Biochemist: The target is the YhcG N-terminal domain-containing protein from Bacteroidota, and the binder is a 63-residue minibinder.
Target sequence: MNQIIIHQQFIQDIKTIVNSARGNAYRAINTTMVAAYWHIGQRIVEEEQNGQHRAEYGKYILKELSNALNNEFGKGFDERELSRMRQFYLTFPIRDSLRPELTWTHYRTLIRVENEQAYFYC
Starting binder sequence: SEEEKDEEVKRSFMEFLLRYIRIKDELLSDPNFDEEEYENFKKESDKEFDYYMEKFEEIAKRR

In silico complex, binder last:
């Protein structure tokens, strides 16, 4: 009876290691894109400020940027998407603590410790 | 505490963003791209974006 229980935990521990490694590889690609969203949002806000905060200029730049990005990179950069990137930056504007390397490391840490995450991250 | 709740909202939003970007890329990269599926995905995602924006506005109103 007890030997079956011991072998089950050993096998589960190995399965957890394998699944975590697969999850980390998959998330590494996507966390780079999250950082890109933030930086795109930052640059949009900077451009709006250079346009002297005119509301019509803000709408115009999102439309022109959407056309240019979709032409070069394909679908996925409509005006609503760009507005979300802008809002993402406005929500998390702490510049020095949001460098791409730090942000990527933060997401990697969260992914790696998902099973017992609160204890490791604290 | 209120700070712990706010950090959980931020963490949850980051997890949502990660999922959103992953699924968007999978849909757009699919050789059998389905425009209706992509539009439905965006509509459902808008609800979740709106939820988080409201939460962040609530956080911003607290000092």
């Amino acid at each position: 009876m007890n030997q079956i229980i011991i072998h089950q935990q050993f096998i589960q521990d190995i399965k957890t290691i394998v699944n975590s490694a697969r999850g980390n590889a998959y998330r590494a690609i996507n966390t780079t894109m999250v950082a890109a969203y933030w930086h795109i949002g930052q640059r949009i806000v900077e451009e709006e400020q250079n346009g002297q905060h005119r509301a019509e200029y803000g709408k115009y730049i999102l439309k022109e940027l959407s056309n240019a990005l979709n032409n070069e990179f394909g679908k996925g950069f409509d005006e609503r998407e760009l507005s979300r990137m802008r809002q993402f930056y406005l929500t998390f504007p702490i510049r020095d603590s949001l460098r791409p390397e730090l942000t990527w490391t933060h997401y990697r840490t969260l992914i790696r410790v998902e099973n017992e995450q609160a204890y490791f991250y604290c | 505490s209120e700070e712990e709740k706010d950090e959980e909202v931020k963490r949850s939003f980051m997890e949502f963003l990660l999922r959103y970007i992953r699924i968007k890329d999978e849909l757009l990269s699919d050789p059998n791209f389905d425009e209706e599926e992509y539009e439905n995905f965006k509509k459902e995602s808008d609800k979740e974006f709106d939820y988080y924006m409201e939460k962040f506005e609530e956080i911003a109103k607290r000092r």
Every structure and every effect on binding discussed here is a model's computed estimate, reasonable perhaps, but not a laboratory measurement. The first candidate puts asparagine in place of Phe13 on helix 1 and proline in place of Phe49 on helix 2. How does it fare?

Structural biologist: It ranks worse than the starting design, so the baseline stays as it is. Neither the baseline nor the candidate is placed on the target with confidence, so no contact can be compared. A likely reason is that both mutations remove a large aromatic side chain, and proline also tends to disrupt a helix. The pair can't be split into separate effects.

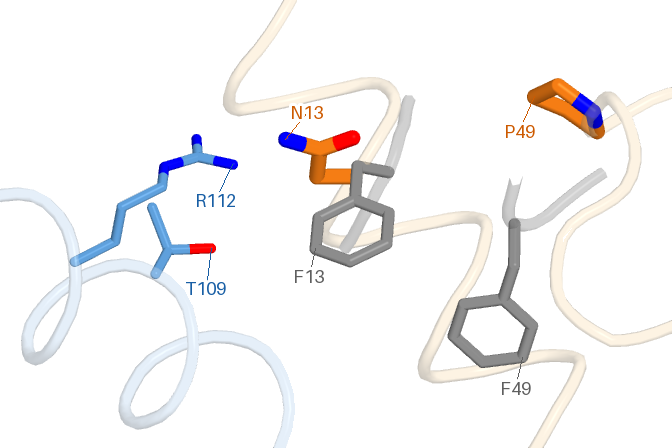
Close-up of asparagine in place of Phe13 and proline in place of Phe49, with the old side chains gray, the new ones orange, and target residues Thr109 and Arg112 blue. These views use one predicted model apiece and draw its polar contacts as dashes; the text counts only contacts that most of the models share.

Biochemist: Next, from the same baseline, histidine replaces Lys24 on helix 1 and isoleucine replaces Glu35 on helix 2. What do the predictions say?

Structural biologist: The combination is predicted to be damaging, and the baseline is unchanged. The model still can't settle on a docked position, before or after. What is certain is the change in charge: isoleucine has none, and histidine is mostly neutral at ordinary pH. Losing one or both charges may be the cost.

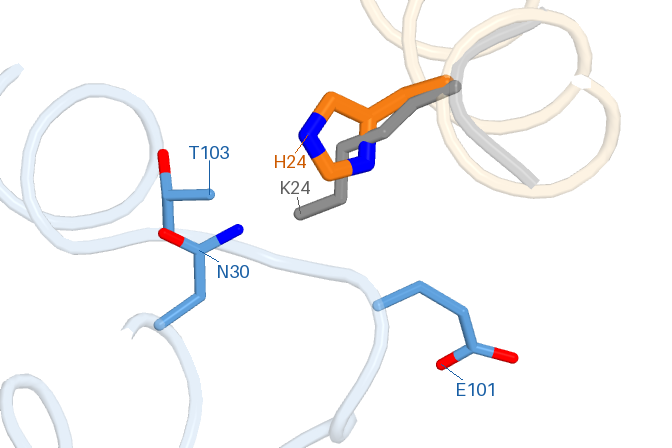
Close-up of histidine in place of Lys24, with target residues Asn30, Glu101 and Thr103.

Biochemist: Now two conservative swaps: valine in place of Leu17 on helix 1, and aspartate in place of Glu35 on helix 2. Where does that candidate land?

Structural biologist: It is predicted to be tolerated, ranking about level with the baseline, which is kept. There is again no reliable pose to read. The result would fit the chemistry, since position 17 stays hydrophobic and position 35 stays negative.

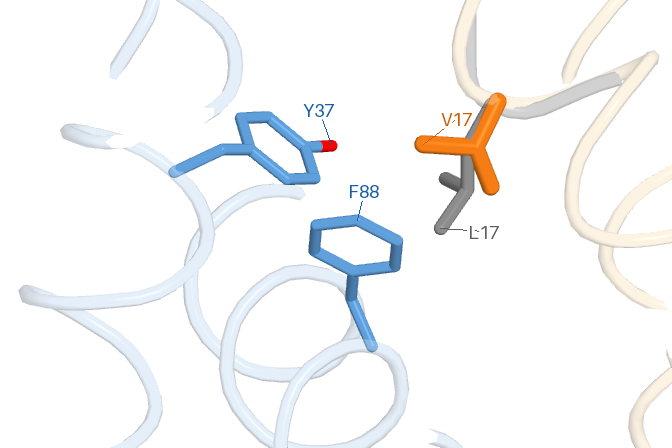
Close-up of valine in place of Leu17, with target residues Tyr37 and Phe88.

Biochemist: Two more on helix 1: serine in place of Phe13 and tyrosine in place of Leu28. What happens?

Structural biologist: This candidate ranks worse, and the starting design remains the baseline. The interface is unresolved in both models. Serine is small and polar where phenylalanine was large and greasy, which is one plausible cause, but the tyrosine could contribute as well.

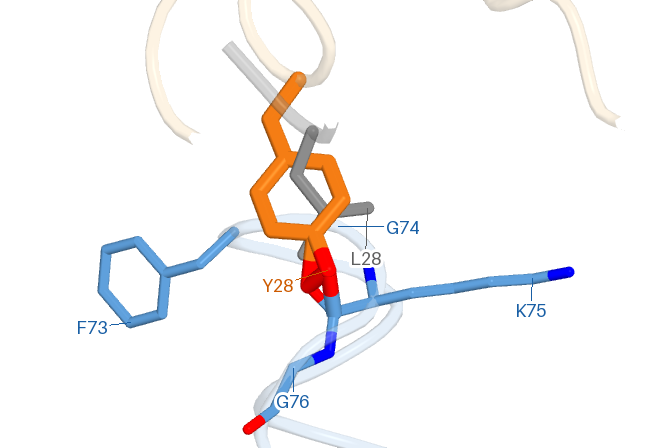
Close-up of tyrosine in place of Leu28, with target residues Phe73, Gly74, Lys75 and Gly76.

Biochemist: On helix 2, asparagine goes in at two places, replacing Tyr38 and Met53. Is the ranking affected?

Structural biologist: Yes, for the worse, so neither mutation is carried forward. With no dependable placement on either side of the comparison, the contacts explain nothing. Both positions do lose a bulky, largely hydrophobic side chain for a small polar one, and that may matter.

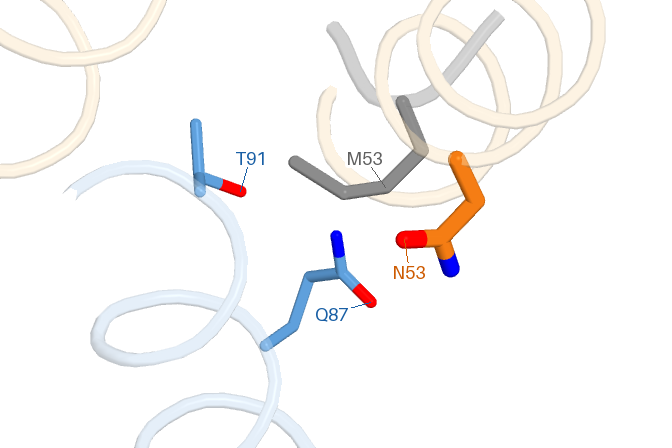
Close-up of asparagine in place of Met53, with target residues Gln87 and Thr91.

Biochemist: Back to helix 1, with arginine in place of Met14 and asparagine in place of Tyr20. How does the model rate it?

Structural biologist: As damaging; the baseline holds. Neither version is docked convincingly. One inference is that a charged arginine is a poor substitute for hydrophobic methionine, though the loss of the tyrosine's aromatic ring might be equally to blame.

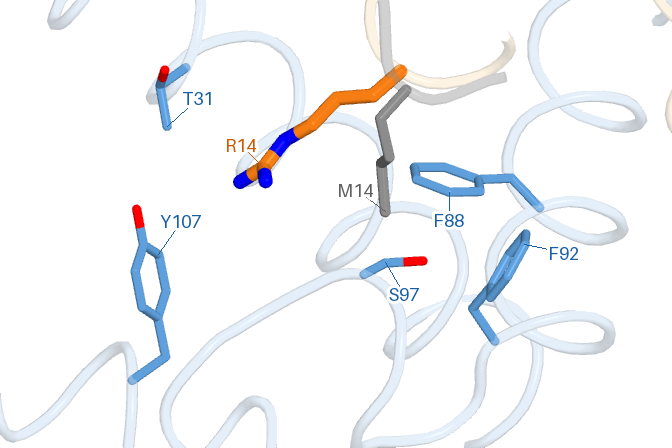
Close-up of arginine in place of Met14, with target residues Thr31, Phe88, Phe92, Ser97 and Tyr107.

Biochemist: Position 20 again, this time with methionine in place of Tyr20, alongside lysine in place of Arg11, also on helix 1. What is the outcome?

Structural biologist: The two rank about the same as the baseline, so they are predicted to be tolerated but not adopted. Here some contacts can be read: Met20 packs against the target's Tyr37, while Lys11 settles on no target residue. Methionine is still large enough to fill space, and lysine keeps arginine's positive charge, which may be why little changes.

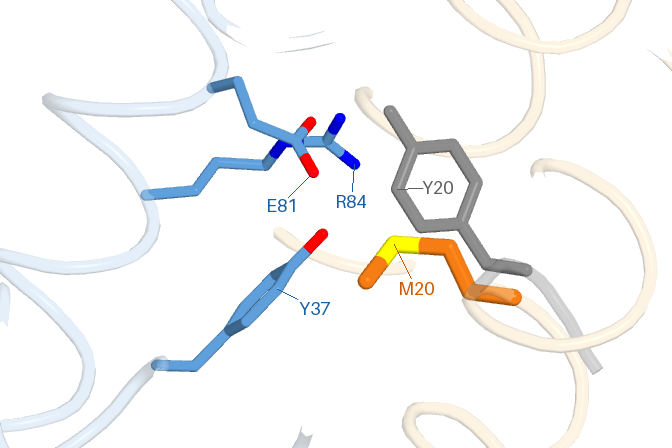
Close-up of methionine in place of Tyr20, with target residues Tyr37, Glu81 and Arg84.

Biochemist: Then isoleucine in place of Phe13 on helix 1, with histidine in place of Phe56 on helix 2. Better, worse or neither?

Structural biologist: Neither: the candidate is roughly level, and the starting design stays the baseline. Ile13 packs against the target's Phe92, and His56 against its Thr91. The baseline offers no trustworthy contacts for comparison, but isoleucine at least keeps position 13 hydrophobic.

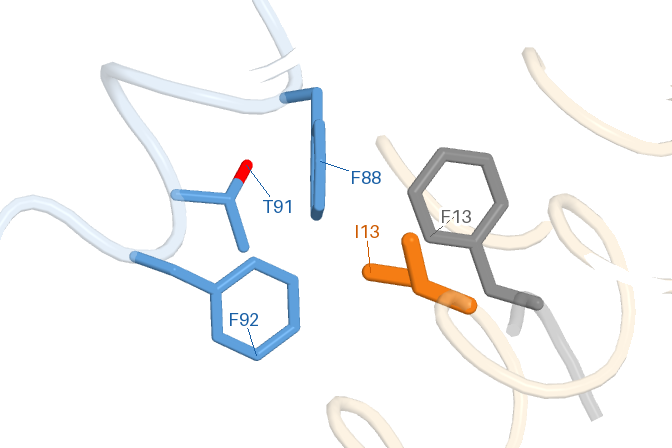
Close-up of isoleucine in place of Phe13, with target residues Phe88, Thr91 and Phe92.

Biochemist: Two on helix 2: alanine in place of Lys42 and isoleucine in place of Met53. What is predicted?

Structural biologist: A worse ranking, with the baseline unchanged. No pose is firm enough to show why. Alanine removes a positive charge and most of the side chain, whereas isoleucine remains hydrophobic, so position 42 is the likelier source of the loss, but that is only a guess.

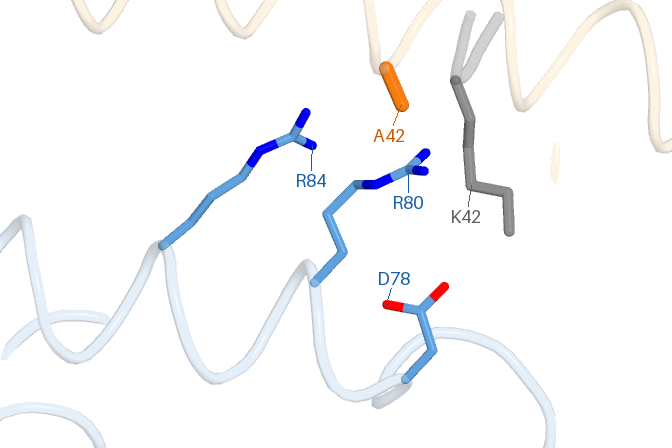
Close-up of alanine in place of Lys42, with target residues Asp78, Arg80 and Arg84.

Biochemist: Now two charge-preserving swaps on helix 1: arginine in place of Lys24 and aspartate in place of Glu26. Do they register?

Structural biologist: Hardly; the pair is predicted to be tolerated, at about the baseline's rank, and is not carried forward. In this model Arg24 forms a salt bridge with the target's Glu81, hydrogen-bonds to Tyr37 and to the backbone of Gly76, and packs against that glycine. Asp26 holds no lasting contact. A positive charge facing Glu81 makes chemical sense.

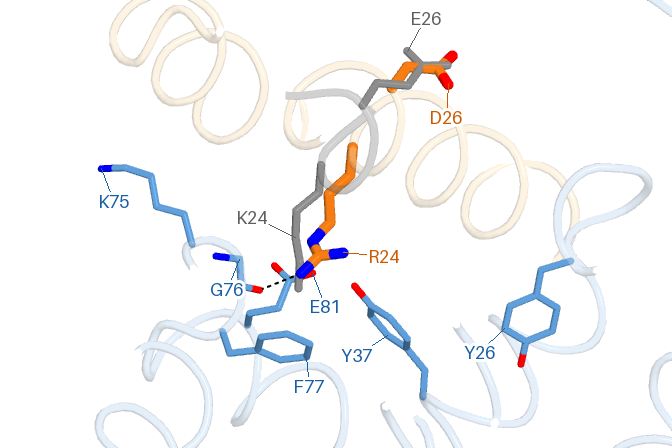
Close-up of arginine in place of Lys24 and aspartate in place of Glu26, with target residues Tyr26, Tyr37, Lys75, Gly76, Phe77 and Glu81.

Biochemist: Next, arginine in place of Leu28 on helix 1 and glutamine in place of Asp46 on helix 2. What does the model make of them?

Structural biologist: It ranks them worse, so both are dropped. The binding position is uncertain throughout, and the contacts are silent. One mutation puts a charge where there was a hydrophobic side chain, and the other removes a negative charge; either could plausibly hurt.

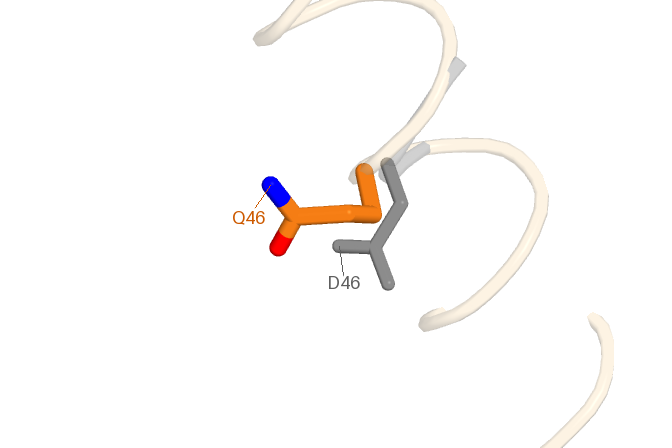
Close-up of glutamine in place of Asp46, with no target residue close enough to be drawn.

Biochemist: Position 46 comes up again, with methionine in place of Asp46, plus histidine in place of Met14 on helix 1. And this one?

Structural biologist: Also predicted to be damaging, leaving the starting design as the baseline. The model commits to no pose. As with glutamine, methionine takes away the negative charge at 46, and histidine makes position 14 more polar; the two effects can't be separated.

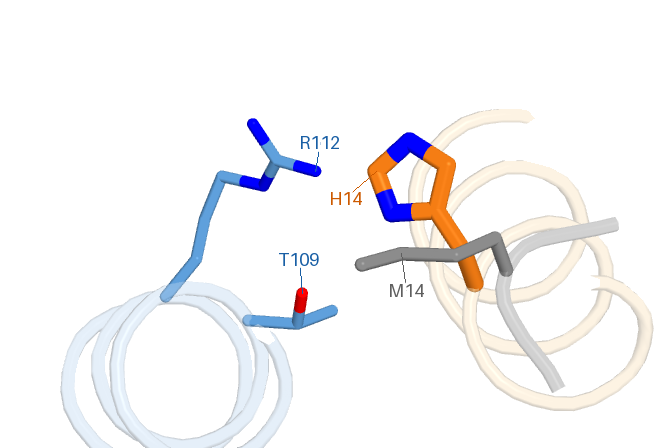
Close-up of histidine in place of Met14, with target residues Thr109 and Arg112.

Biochemist: Now tyrosine in place of Phe16 on helix 1 and leucine in place of Phe56 on helix 2. What changes?

Structural biologist: This candidate ranks far better and becomes the new baseline, carrying Tyr16 and Leu56 forward. Tyr16 hydrogen-bonds to the target's Arg84, and Leu56 packs against its Gln87. Tyrosine adds a hydroxyl that phenylalanine lacks, which could account for the new bond. Still, the credit belongs to the pair, and two modest contacts don't fully explain so large a gain.

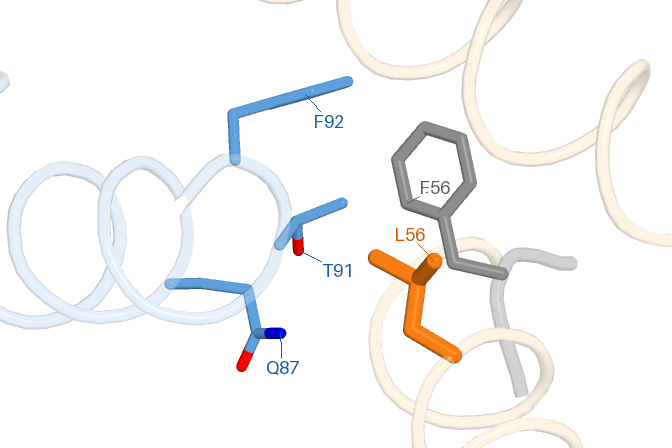
Close-up of leucine in place of Phe56, with target residues Gln87, Thr91 and Phe92.

Biochemist: On that new baseline, valine replaces Met14 and glutamine replaces Arg19, both on helix 1. How does it compare?

Structural biologist: It ranks worse, so the Tyr16 and Leu56 design stays. In the baseline, Met14 packs against the target's Phe88, Phe92 and His106; Val14 reaches Phe92 and Tyr107 instead. Arg19 only grazes Glu114, and Gln19 has no stable contact. Phe13 does gain packing on Phe88, but the shorter valine probably fills the aromatic patch less well.

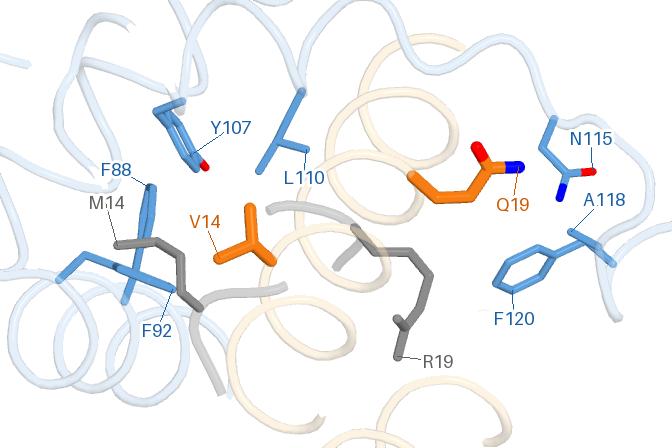
Close-up of valine in place of Met14 and glutamine in place of Arg19, with target residues Phe88, Phe92, Tyr107, Leu110, Asn115, Ala118 and Phe120.

Biochemist: Glutamine in place of Phe13 and aspartate in place of Tyr20, again both on helix 1. What is the verdict?

Structural biologist: Far worse; the baseline is kept. It has Phe13 packed against the target's Gln87 and Thr91, and Tyr20 both packing on and hydrogen-bonding to Glu81 and Arg84. With the mutations, the confident pose is gone. Aspartate loses the aromatic ring and brings a negative charge near Glu81, a probable problem, while glutamine makes position 13 polar.

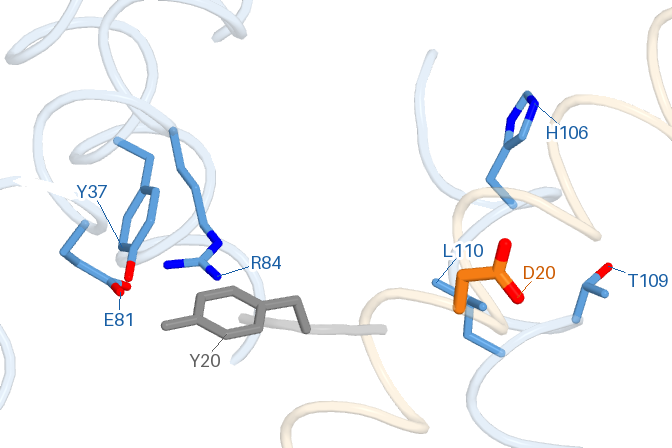
Close-up of aspartate in place of Tyr20, with target residues Tyr37, Glu81, Arg84, His106, Thr109 and Leu110.

Biochemist: Staying on helix 1, arginine goes in place of Leu18 and glutamine in place of Lys24. What do the predictions show?

Structural biologist: A strongly damaging pair, and no change of baseline. Leu18 normally packs against the target's Val34 and Leu110. Lys24 forms a salt bridge with Glu81, packs there and on Gly76, and hydrogen-bonds to Tyr37 and the backbone of Gly76. The candidate has no reliable docking. Presumably a charge suits the hydrophobic site badly, and neutral glutamine can't replace the salt bridge.

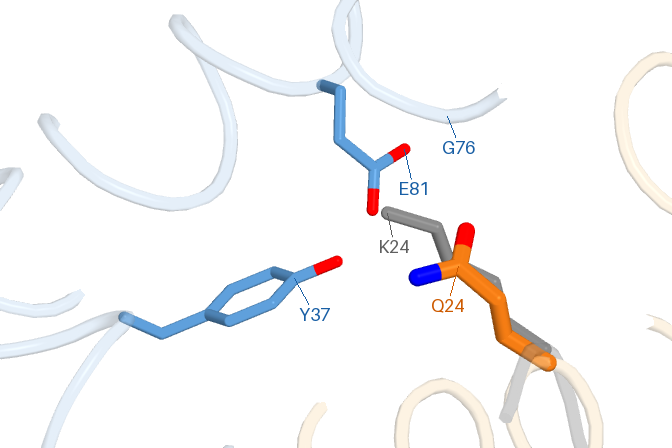
Close-up of glutamine in place of Lys24, with target residues Tyr37, Gly76 and Glu81.

Biochemist: Histidine in place of the same Leu18, together with arginine in place of Glu35 on helix 2?

Structural biologist: That, too, ranks far worse, and the baseline stands. Leu18 would lose its hydrophobic packing on Val34 and Leu110, and Glu35 its salt bridge with the target's Lys75. The mutated binder is no longer confidently placed. Arginine would set positive against positive at Lys75, a likely contributor alongside the more polar histidine.

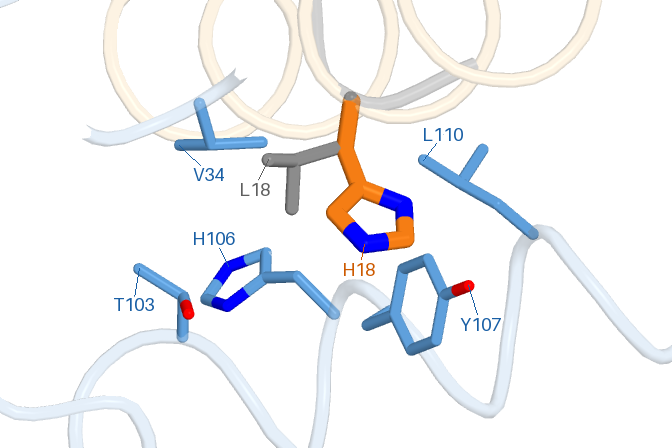
Close-up of histidine in place of Leu18, with target residues Val34, Thr103, His106, Tyr107 and Leu110.

Biochemist: Two familiar helix 1 positions: leucine in place of Met14 and histidine in place of Tyr20. Where does this candidate rank?

Structural biologist: Better than the baseline, which it now replaces, so Leu14 and His20 join Tyr16 and Leu56. Leu14 keeps the packing on Phe88 and Phe92 but gives up His106. His20 keeps its hydrogen bond to Glu81 and its packing on Glu81 and Arg84, but loses the hydrogen bond to Arg84. Elsewhere, Tyr38 now packs on Lys75 and Asp46 on Arg80, while Leu18 lets go of Leu110. This mixed tally doesn't clearly explain the gain, nor say which mutation earns it.

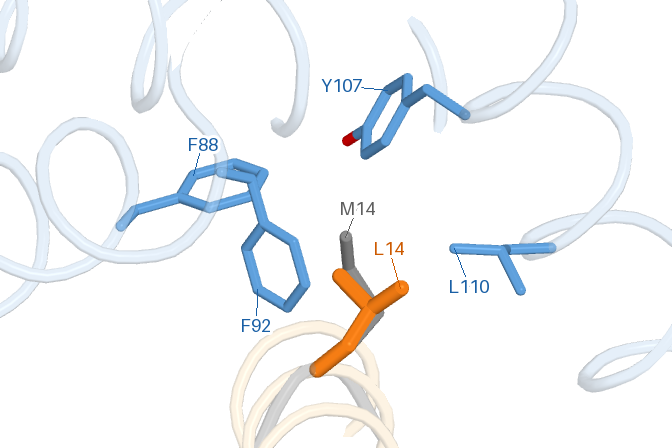
Close-up of leucine in place of Met14, with target residues Phe88, Phe92, Tyr107 and Leu110.

Biochemist: From this newer baseline, isoleucine replaces Leu17 on helix 1 and alanine replaces Phe49 on helix 2. What is the effect?

Structural biologist: The pair is predicted to be damaging, and the baseline is retained. Ile17 keeps Leu17's packing on Phe88 and adds Arg84. Phe49, however, packs against Arg80, Ser83, Arg84 and Gln87, whereas Ala49 only brushes Arg80 and Arg84. Phe13 gains Phe88 and Met53 gains Arg84, but Tyr38 loses Lys75. The small alanine is the more likely cause, though the two were not tested apart.

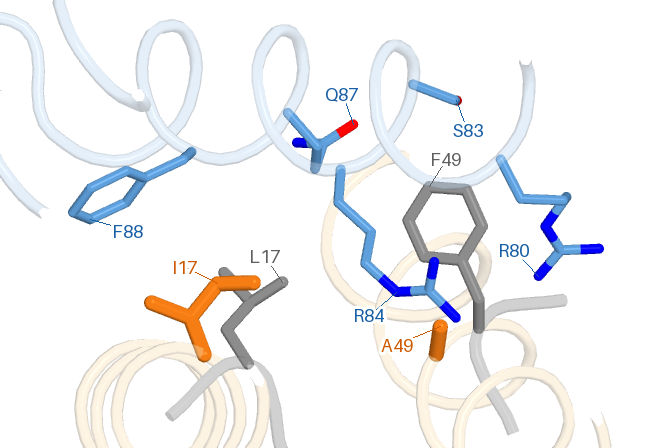
Close-up of alanine in place of Phe49 and isoleucine in place of Leu17, with target residues Arg80, Ser83, Arg84, Gln87 and Phe88.

Biochemist: Which design finishes on top, then?

Structural biologist: The baseline just defended, with Leu14, Tyr16, His20 and Leu56. It ranks far better than the starting design, and its predicted pose is confident.
Final binder sequence: SEEEKDEEVKRSFLEYLLRHIRIKDELLSDPNFDEEEYENFKKESDKEFDYYMEKLEEIAKRR

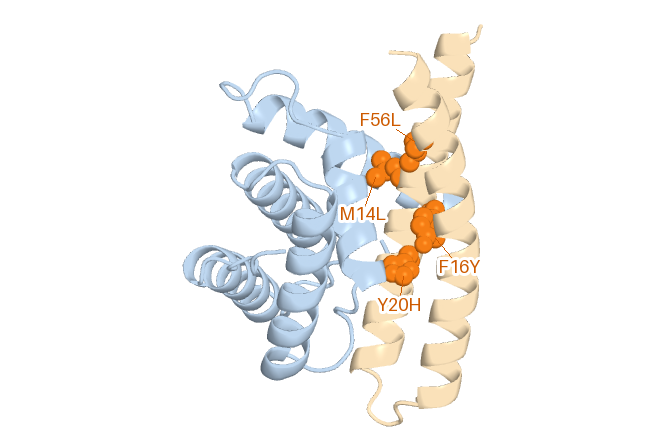
The whole final complex, with the target pale blue, the binder pale orange, and the side chains that differ from the start shown as orange spheres.

Biochemist: What does this target seem to want from a binder?

Structural biologist: The predictions favor a hydrophobic face on helix 1. Phe13, Leu14, Leu17, Leu18 and Ile21 cover the target's Val34, Tyr37, Phe88, Thr91 and Phe92. Polar or charged replacements at 13, 14 and 18 always sit in candidates that rank worse. Size may matter too, since valine at 14 also appears in a losing pair.

Around that face, charge should be matched. Position 24 favors a positive side chain for Glu81: arginine is tolerated, while the pairs with histidine or glutamine lose. Position 35 favors a negative one for Lys75, and Asp46 and Asp50 form salt bridges with Arg80, although position 50 is never varied. Lys42 pairs with Asp78. At position 20, the best design has histidine beside Glu81 and Arg84, and aspartate looks risky.

On helix 2, position 49 favors a large aromatic side chain, since the pairs with proline or alanine there both rank worse. Leu56 and Tyr16 arrive together in the largest gain, so they are best kept together. What to avoid, then, is polarity in the hydrophobic face, reversed or missing charges near Glu81, Lys75 and Arg80, and a small residue or proline at 49. Because every candidate carries two mutations, these remain predicted preferences, not proven rules for single positions.